# Editing a nanobody against a PemK/MazF toxin

The surface this nanobody covers has two parts: an aromatic-bearing stretch of loop, short helix and strand, and a helix carrying acidic side chains. It belongs to a type II toxin-antitoxin system PemK/MazF family toxin from Cyanophyceae.

Target sequence: MFREIKKTRPAVIVNSDYIGKLPLKLVVPITNWQSSFSSNLCHIYLTPTSDNGLSKLSSADALQLRSVDLERFIRKLGFLSTSELEEIITAIAIIIESDR

Starting nanobody: QVQLQESGGGLVQPGGSLRLSCTASESTSGIYYMGWYRQISGKERELVARIILRTGRTDYSDSVKGRFTITRDNTKNTVYLQMNSLKRGDTAVYYCNAEIPTDDYRLQIWGQGTQVTVSS

A model of the two together, with the target as the first chain:
Amino acid sequence: MFREIKKTRPAVIVNSDYIGKLPLKLVVPITNWQSSFSSNLCHIYLTPTSDNGLSKLSSADALQLRSVDLERFIRKLGFLSTSELEEIITAIAIIIESDR
Amino acid sequence: QVQLQESGGGLVQPGGSLRLSCTASESTSGIYYMGWYRQISGKERELVARIILRTGRTDYSDSVKGRFTITRDNTKNTVYLQMNSLKRGDTAVYYCNAEIPTDDYRLQIWGQGTQVTVSS
């Protein structure tokens, strides 16, 4: 799930441990792709598709995983593919050492 | 400038196997995806399989899942496509592809293509 955050940039809602109208969501912010990100496992390459609503080459910056208040979302931009979402989730799992 | 050298391909009976390889002429450090597309006669080029070089995560088209396997050897700047249980519908020209995302656009580099023919 992919939404725009007010006065910043797009973000991916990556996991909600809560169902329904909980006030916070975990998000990974989206930024423009930079060529230096190719060697950085924390940056997941995303391209515009008809489904995801992106307009330019982008990166999901998993190191900037954060919670945001639901009130800060202004609109839904689209959906990432299962593969794209799994890339982001895997990066988060690595960053937080989920197997420890 | 990166160039792709393909090898493999040829004529094989239904049910048979082939292994394609693709070697990049330079270090793969800027390449995010490597993989294969194919062009079946009279159709548009379609994705077959690709691999993210830095993580090894793979994507396959539904028509080849379970039969084709893409792997990488980063020490040789090479990716391999193992094609098992080949069907007549797999007959196509197979093109190696590398995708290099830049700040403003994605650069796509193509191999010259190799023919795979599945026929008895």
């Amino acid at each position: 799930m992919f939404r725009e955050i007010k006065k910043t940039r797009p973000a991916v809602i990556v996991n909600s441990d809560y169902i329904g109208k909980l006030p916070l969501k975990l998000v990974v912010p989206i930024t423009n792709w930079q060529s230096s990100f190719s060697s950085n496992l924390c940056h997941i390459y995303l391209t515009p598709t008809s489904d995801n609503g992106l307009s330019k080459l982008s990166s999901a910056d998993a190191l900037q995983l954060r919670s945001v208040d639901l009130e800060r979302f202004i609109r839904k931009l689209g959906f990432l593919s299962t593969s794209e979402l799994e890339e982001i989730i895997t990066a988060i799992a690595i960053i937080i050492e989920s197997d420890r | 400038q990166v160039q792709l050298q393909e090898s493999g391909g040829g004529l094989v009976q239904p049910g048979g196997s082939l292994r394609l390889s693709c070697t990049a002429s330079e270090s793969t450090s800027g390449i995010y995806y490597m993989g294969w597309y194919r062009q079946i006669s009279g159709k548009e080029r379609e994705l077959v399989a690709r691999i993210i070089l830095r993580t090894g995560r793979t994507d396959y088209s539904d028509s080849v899942k379970g039969r084709f396997t893409i792997t990488r050897d980063n020490t040789k700047n090479t990716v391999y496509l193992q094609m098992n249980s080949l069907k007549r519908g797999d007959t196509a020209v197979y093109y190696c592809n590398a995708e290099i995302p830049t700040d403003d656009y994605r650069l796509q580099i193509w191999g010259q293509g190799t023919q795979v023919t599945v026929s008895s």

All structures and binding effects here are computed, not measured, and may be mistaken. Numbering runs sequentially along each chain, without an antibody scheme. Each mutant is compared with the parent sequence, the best design so far. Edits are always in the binder, and CDR1 to CDR3 are its binding loops.

## 1. Position 32

Problem: Should tyrosine 32 to valine go into affinity maturation?

Solution: No; it is predicted to undermine binding severely. In CDR1, Tyr32 lies against the target's Trp33 and Tyr45 and hydrogen-bonds to the Tyr45 backbone. Valine lacks both ring and hydroxyl, which may explain why no reliable complex emerges.

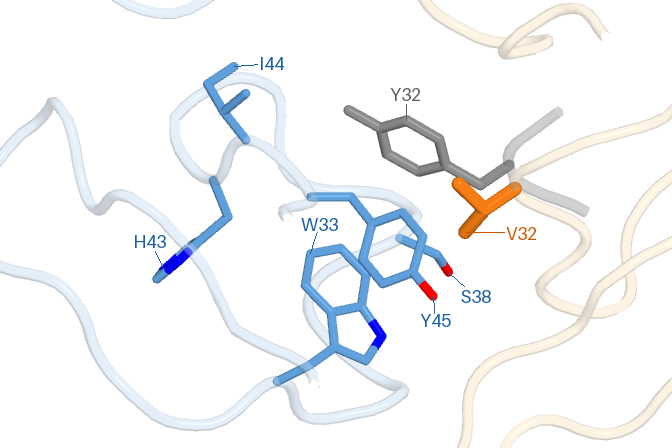
Tyrosine 32 (gray) to valine (orange), with target residues including Trp33 and Tyr45 in blue. The close-ups each come from a single predicted structure, whose polar contacts are dashed; some don't hold up in repeat predictions, and the text doesn't count them.

## 2. Positions 29, 59 and 105

Problem: Weaker or stronger: the binder with serine 29 to proline, aspartate 59 to serine and tyrosine 105 to arginine?

Solution: Neither, by prediction. Position 59 in CDR2 gives up a hydrogen bond to the target's Ser83, position 29 makes no lasting contact, and position 105 still only grazes the target's Leu57. The parent sequence stays.

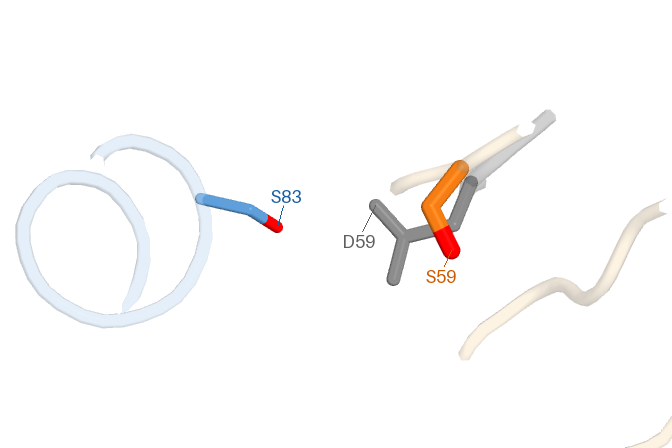
Aspartate 59 to serine, beside the target's Ser83.

## 3. Positions 29, 32 and 54

Problem: Imagine serine 29 to threonine, tyrosine 32 to arginine and arginine 54 to histidine together. How would affinity compare?

Solution: Predicted affinity is much lower, and the binder cannot be placed reliably. Besides Tyr32, this removes CDR2's Arg54, which hydrogen-bonds to the target backbone at Phe37, Asn40 and His43. Either loss could be responsible.

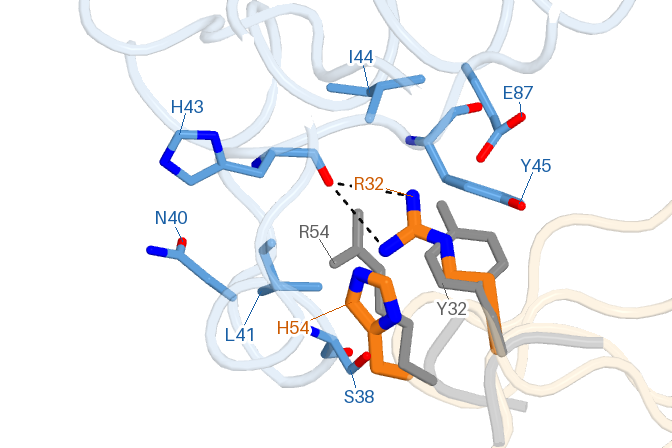
Tyrosine 32 to arginine and arginine 54 to histidine, near the target's Asn40, His43 and Tyr45.

## 4. Position 104

Problem: Would you expect aspartate 104 to glutamate to help engage the target?

Solution: No, modelled engagement seems unaffected. Both acids only brush the target's Leu57, so extra length at this CDR3 position probably matters little. The parent sequence stays.

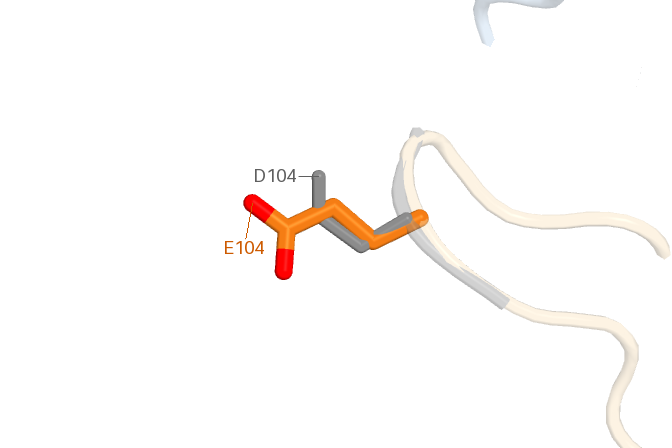
Aspartate 104 to glutamate, with no target residue close enough to draw.

## 5. Positions 52, 54 and 104

Problem: Should isoleucine 52 to threonine, arginine 54 to asparagine and aspartate 104 to glutamate be adopted?

Solution: Yes; predicted binding improves greatly, and all three enter the parent sequence. In CDR2, Ile52 merely rests against the target's Glu87, whereas Thr52 hydrogen-bonds to it. Asn54 trades arginine's backbone bonds for one to the target's Ser38 and keeps contact with Leu41.

The binder's Thr55 now packs against the target's Ala91 and Ile94, and its Arg57 against Thr90. Shorter side chains may let CDR2 settle closer to the helix. Glu104 is neutral alone, which points to the CDR2 pair without separating them.

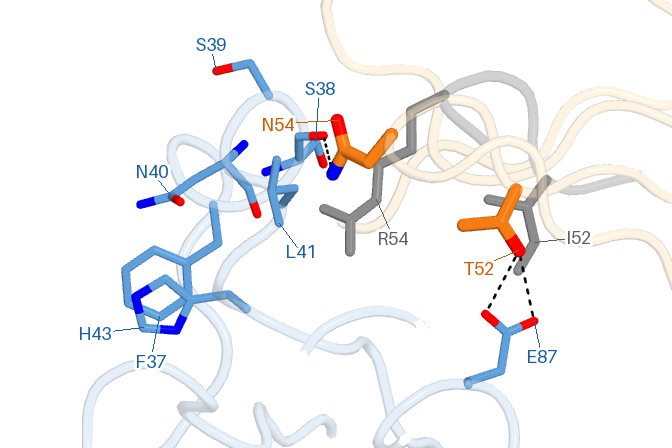
Arginine 54 to asparagine and isoleucine 52 to threonine, near the target's Ser38, Leu41 and Glu87.

## 6. Position 103

Problem: Weaker or stronger: the binder with aspartate 103 to glutamine?

Solution: Much weaker, by prediction. Asp103 in CDR3 hydrogen-bonds to both backbone and side chain of the target's Ser35. Glutamine makes only glancing contacts, suggesting that this spot suits a short, charged acceptor.

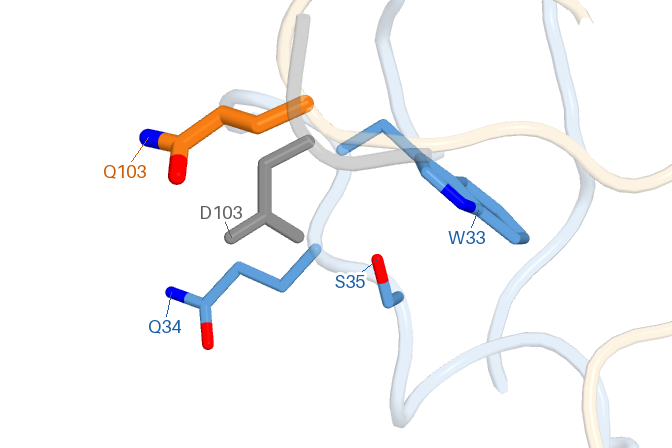
Aspartate 103 to glutamine, beside the target's Trp33, Gln34 and Ser35.

## 7. Position 52

Problem: Imagine a version differing only by threonine 52 to proline. How would its affinity compare?

Solution: Computed affinity is far lower. Proline touches the target's Glu87 but cannot donate a hydrogen bond, and the binder's Arg57 loses its salt bridge to that glutamate. New bonds from the binder's Tyr32 and Tyr33 to Glu87 apparently do not compensate.

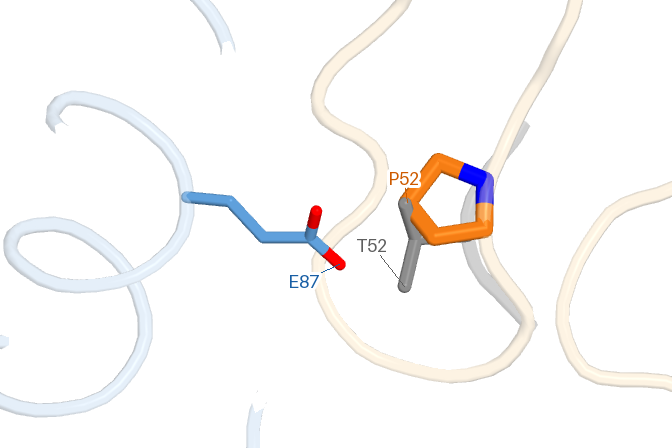
Threonine 52 to proline, beside the target's Glu87.

## 8. Position 52

Problem: Would you expect threonine 52 to isoleucine to help engagement?

Solution: No, it should hinder it badly. This reversion hardly reaches the target's Glu87, and the binder's Thr55 loses its contact with Ala91. The edit isolates Thr52 as important in this parent sequence. Since proline also fares poorly, the hydroxyl is the likely reason.

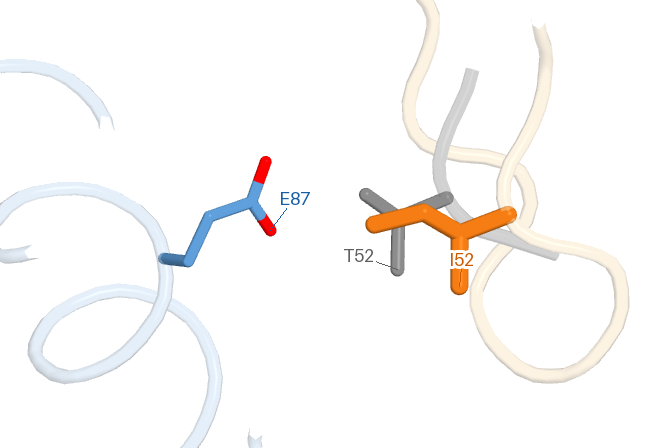
Threonine 52 to isoleucine, beside the target's Glu87.

## 9. Position 32

Problem: Should tyrosine 32 to alanine go forward?

Solution: No; modelled binding falls sharply. Tyr32 here touches the target's Trp33, Ile44 and Tyr45. Alanine keeps only the Tyr45 contact and loses the backbone hydrogen bond, so it seems too small to bridge this patch.

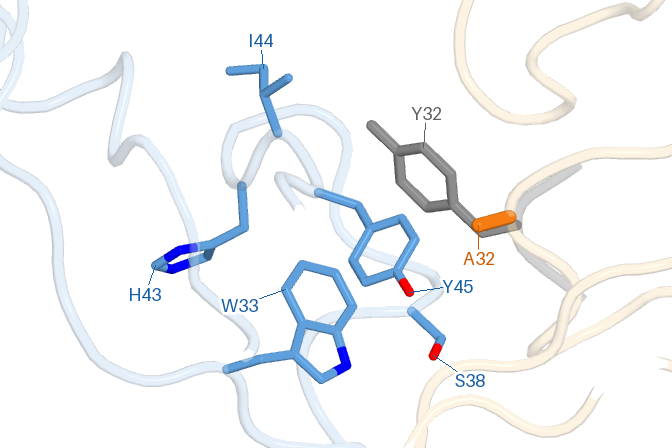
Tyrosine 32 to alanine, near the target's Trp33, Ile44 and Tyr45.

## 10. Position 57

Problem: Weaker or stronger: the binder with arginine 57 to glutamate?

Solution: Far weaker, as computed. Arg57 in CDR2 forms salt bridges with the target's Glu86 and Glu87. Glutamate keeps the packing and hydrogen-bonds to Thr90, but puts negative charge beside Glu86, probably turning attraction into repulsion.

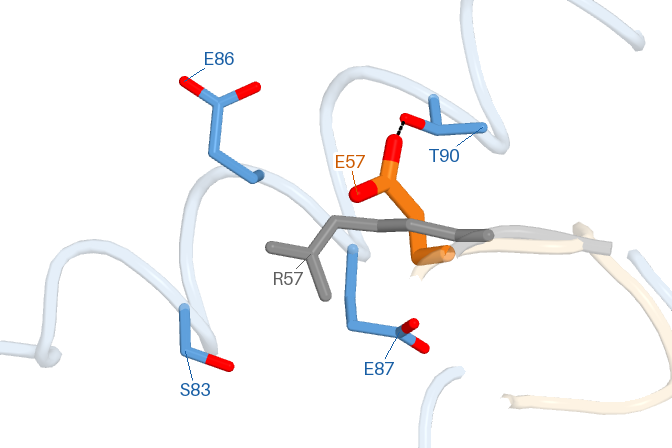
Arginine 57 to glutamate, facing the target's Glu86, Glu87 and Thr90.

## 11. Positions 53, 57 and 99

Problem: Imagine leucine 53 to valine, arginine 57 to tyrosine and glutamate 99 to arginine together. How would affinity compare?

Solution: Predicted affinity drops steeply, with no dependable binding arrangement. Leu53 has no steady target contact, but the other edits remove Arg57's charge and CDR3's Glu99, which hydrogen-bonds to the target's Tyr45. Their effects cannot be separated.

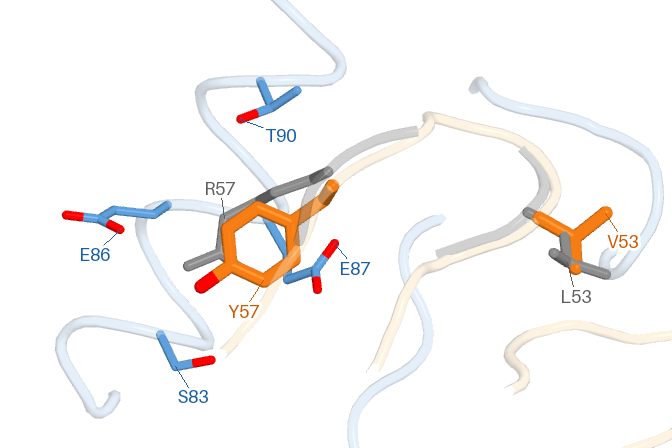
Arginine 57 to tyrosine and leucine 53 to valine, overlaid on the parent's pose near the target's Glu86 and Glu87.

## 12. Position 57

Problem: Would you expect arginine 57 to valine to help engagement?

Solution: No, it should hinder it. Valine still contacts the target's Glu86, Glu87 and Thr90 but forms no salt bridges, and the binder's Thr55 loses Ala91 and Ile94. The penalty is milder than glutamate's, consistent with losing attraction without adding repulsion.

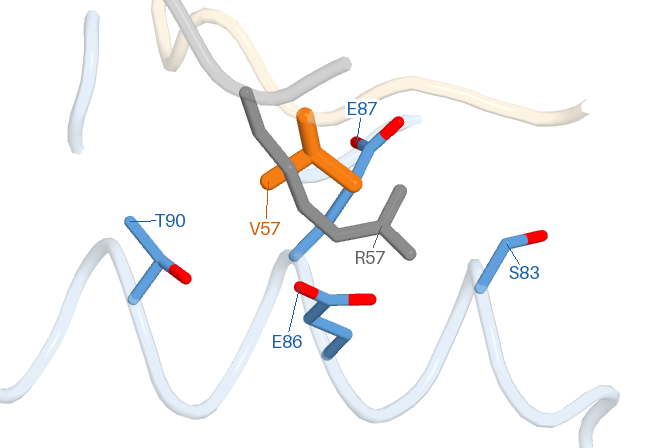
Arginine 57 to valine, facing the target's Glu86, Glu87 and Thr90.

## 13. Position 58

Problem: Should threonine 58 to alanine join the maturation round?

Solution: Yes; it is predicted to boost binding, and it enters the parent sequence. Neither side chain at this CDR2 position touches the target steadily, so contacts do not explain the gain.

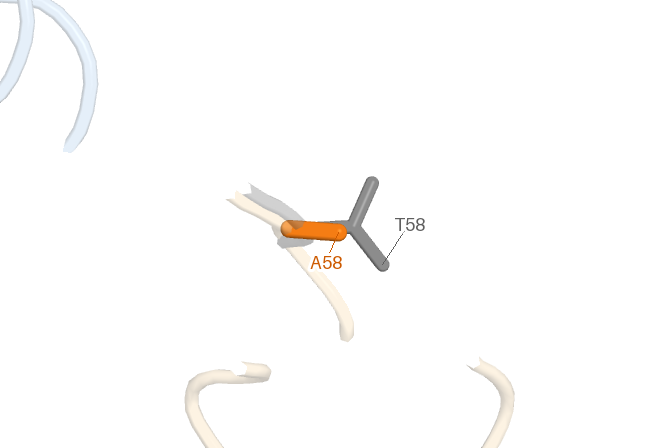
Threonine 58 to alanine, with no target residue close enough to draw.

## 14. Position 101

Problem: Weaker or stronger: the binder with proline 101 to aspartate?

Solution: Much weaker in the prediction, which finds no convincing complex. Pro101 in CDR3 sits against the target's Trp33 and Tyr45. Aspartate would bring charge to these aromatic rings and may also loosen the loop.

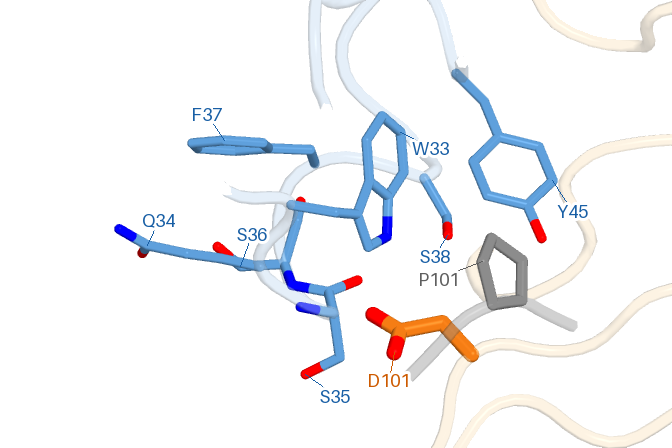
Proline 101 to aspartate, overlaid on the parent's pose near the target's Trp33 and Tyr45.

## 15. Positions 57, 101 and 106

Problem: Imagine arginine 57 to valine, proline 101 to lysine and arginine 106 to leucine together. How would affinity compare?

Solution: Expected affinity is far lower, and the binder's placement is uncertain. Valine 57 is already unfavorable alone. This mutant also replaces Pro101's ring and CDR3's Arg106, which rests on the target's Thr47 and Leu57, so the blame may be shared.

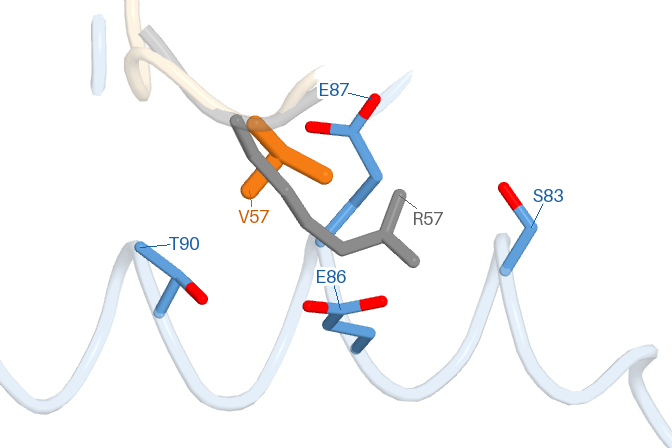
Arginine 57 to valine, near the target's Glu86, Glu87 and Thr90.

## 16. Positions 30, 32 and 106

Problem: Would you expect glycine 30 to serine, tyrosine 32 to tryptophan and arginine 106 to tryptophan to help?

Solution: No, they should greatly hinder engagement; no trustworthy pose results. In CDR1, Gly30's backbone hydrogen-bonds to the target's Ser38. All three edits enlarge residues that touch the target, so crowding is plausible, though no single edit is isolated.

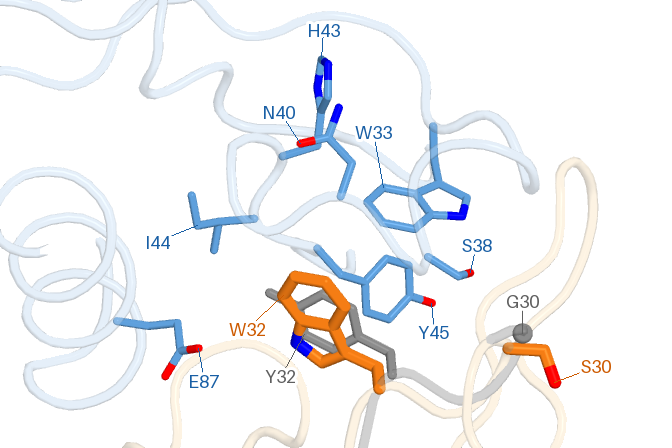
Tyrosine 32 to tryptophan and glycine 30 to serine, near the target's Trp33, Ser38 and Tyr45.

## 17. Position 32

Problem: Should tyrosine 32 to tryptophan be adopted on its own?

Solution: No; predicted binding suffers heavily. Tryptophan keeps contact with the target's Trp33, Ile44 and Tyr45 but loses the bond to the Tyr45 backbone. The binder's Gly30 also loses its bond to Ser38. With valine and alanine unfavorable too, the site seems to need tyrosine's particular shape and hydroxyl.

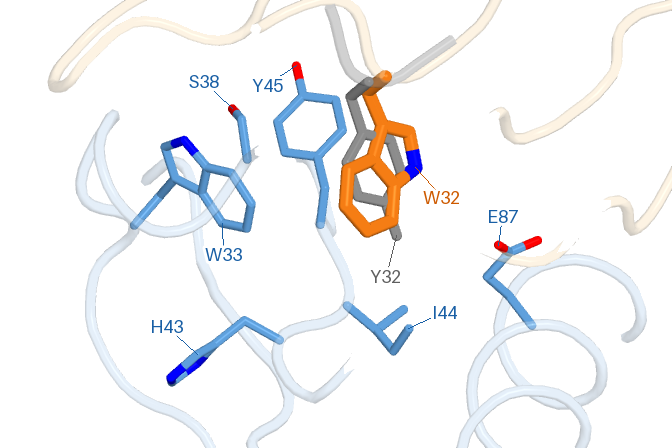
Tyrosine 32 to tryptophan, near the target's Trp33, Ile44 and Tyr45.

## 18. Position 57

Problem: Weaker or stronger: the binder with arginine 57 to leucine?

Solution: Weaker, by prediction. Leucine lies against the target's Glu86 and Glu87 without salt bridges and loses Thr90, while the binder's Asp59 loses its bond to Ser83. As with valine, nonpolar packing seems unable to replace the charge.

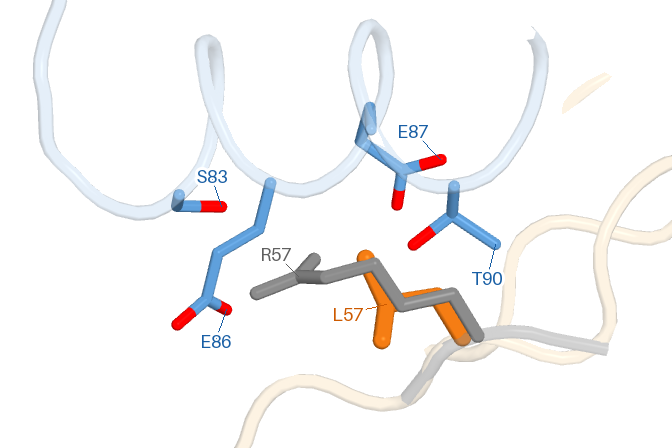
Arginine 57 to leucine, facing the target's Glu86, Glu87 and Thr90.

## What this target wants

The best design is mutant 13, which carries isoleucine 52 to threonine, arginine 54 to asparagine, threonine 58 to alanine and aspartate 104 to glutamate. It is predicted to bind far better than the start, with moderate confidence in its modelled interface.

Final nanobody: QVQLQESGGGLVQPGGSLRLSCTASESTSGIYYMGWYRQISGKERELVARITLNTGRADYSDSVKGRFTITRDNTKNTVYLQMNSLKRGDTAVYYCNAEIPTDEYRLQIWGQGTQVTVSS

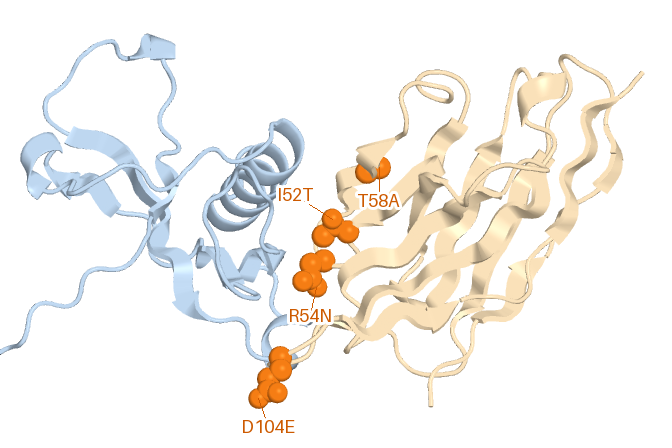
The final complex, with the target pale blue, the binder pale orange and side chains that differ from the start as orange spheres.

Against the target's Trp33 and Tyr45, the predictions favor tyrosine at binder position 32, for packing and a backbone hydrogen bond, and proline at 101. They favor a short acid at 103 to meet the target's Ser35.

Against the acidic helix, they favor threonine's hydroxyl at 52 and arginine's positive charge at 57. The binder's Asn54 and Thr55 add contacts around the target's Leu41 and Ile94, though neither is tested alone. Alanine is preferred at 58 for unclear reasons, while 104 accepts either acid.

The predictions argue against shrinking or enlarging Tyr32, putting charge at 101, swapping Asp103 for glutamine, and placing nonpolar side chains at 52 or 57. At 57, an acid facing the target's glutamates is the least favorable single edit tried.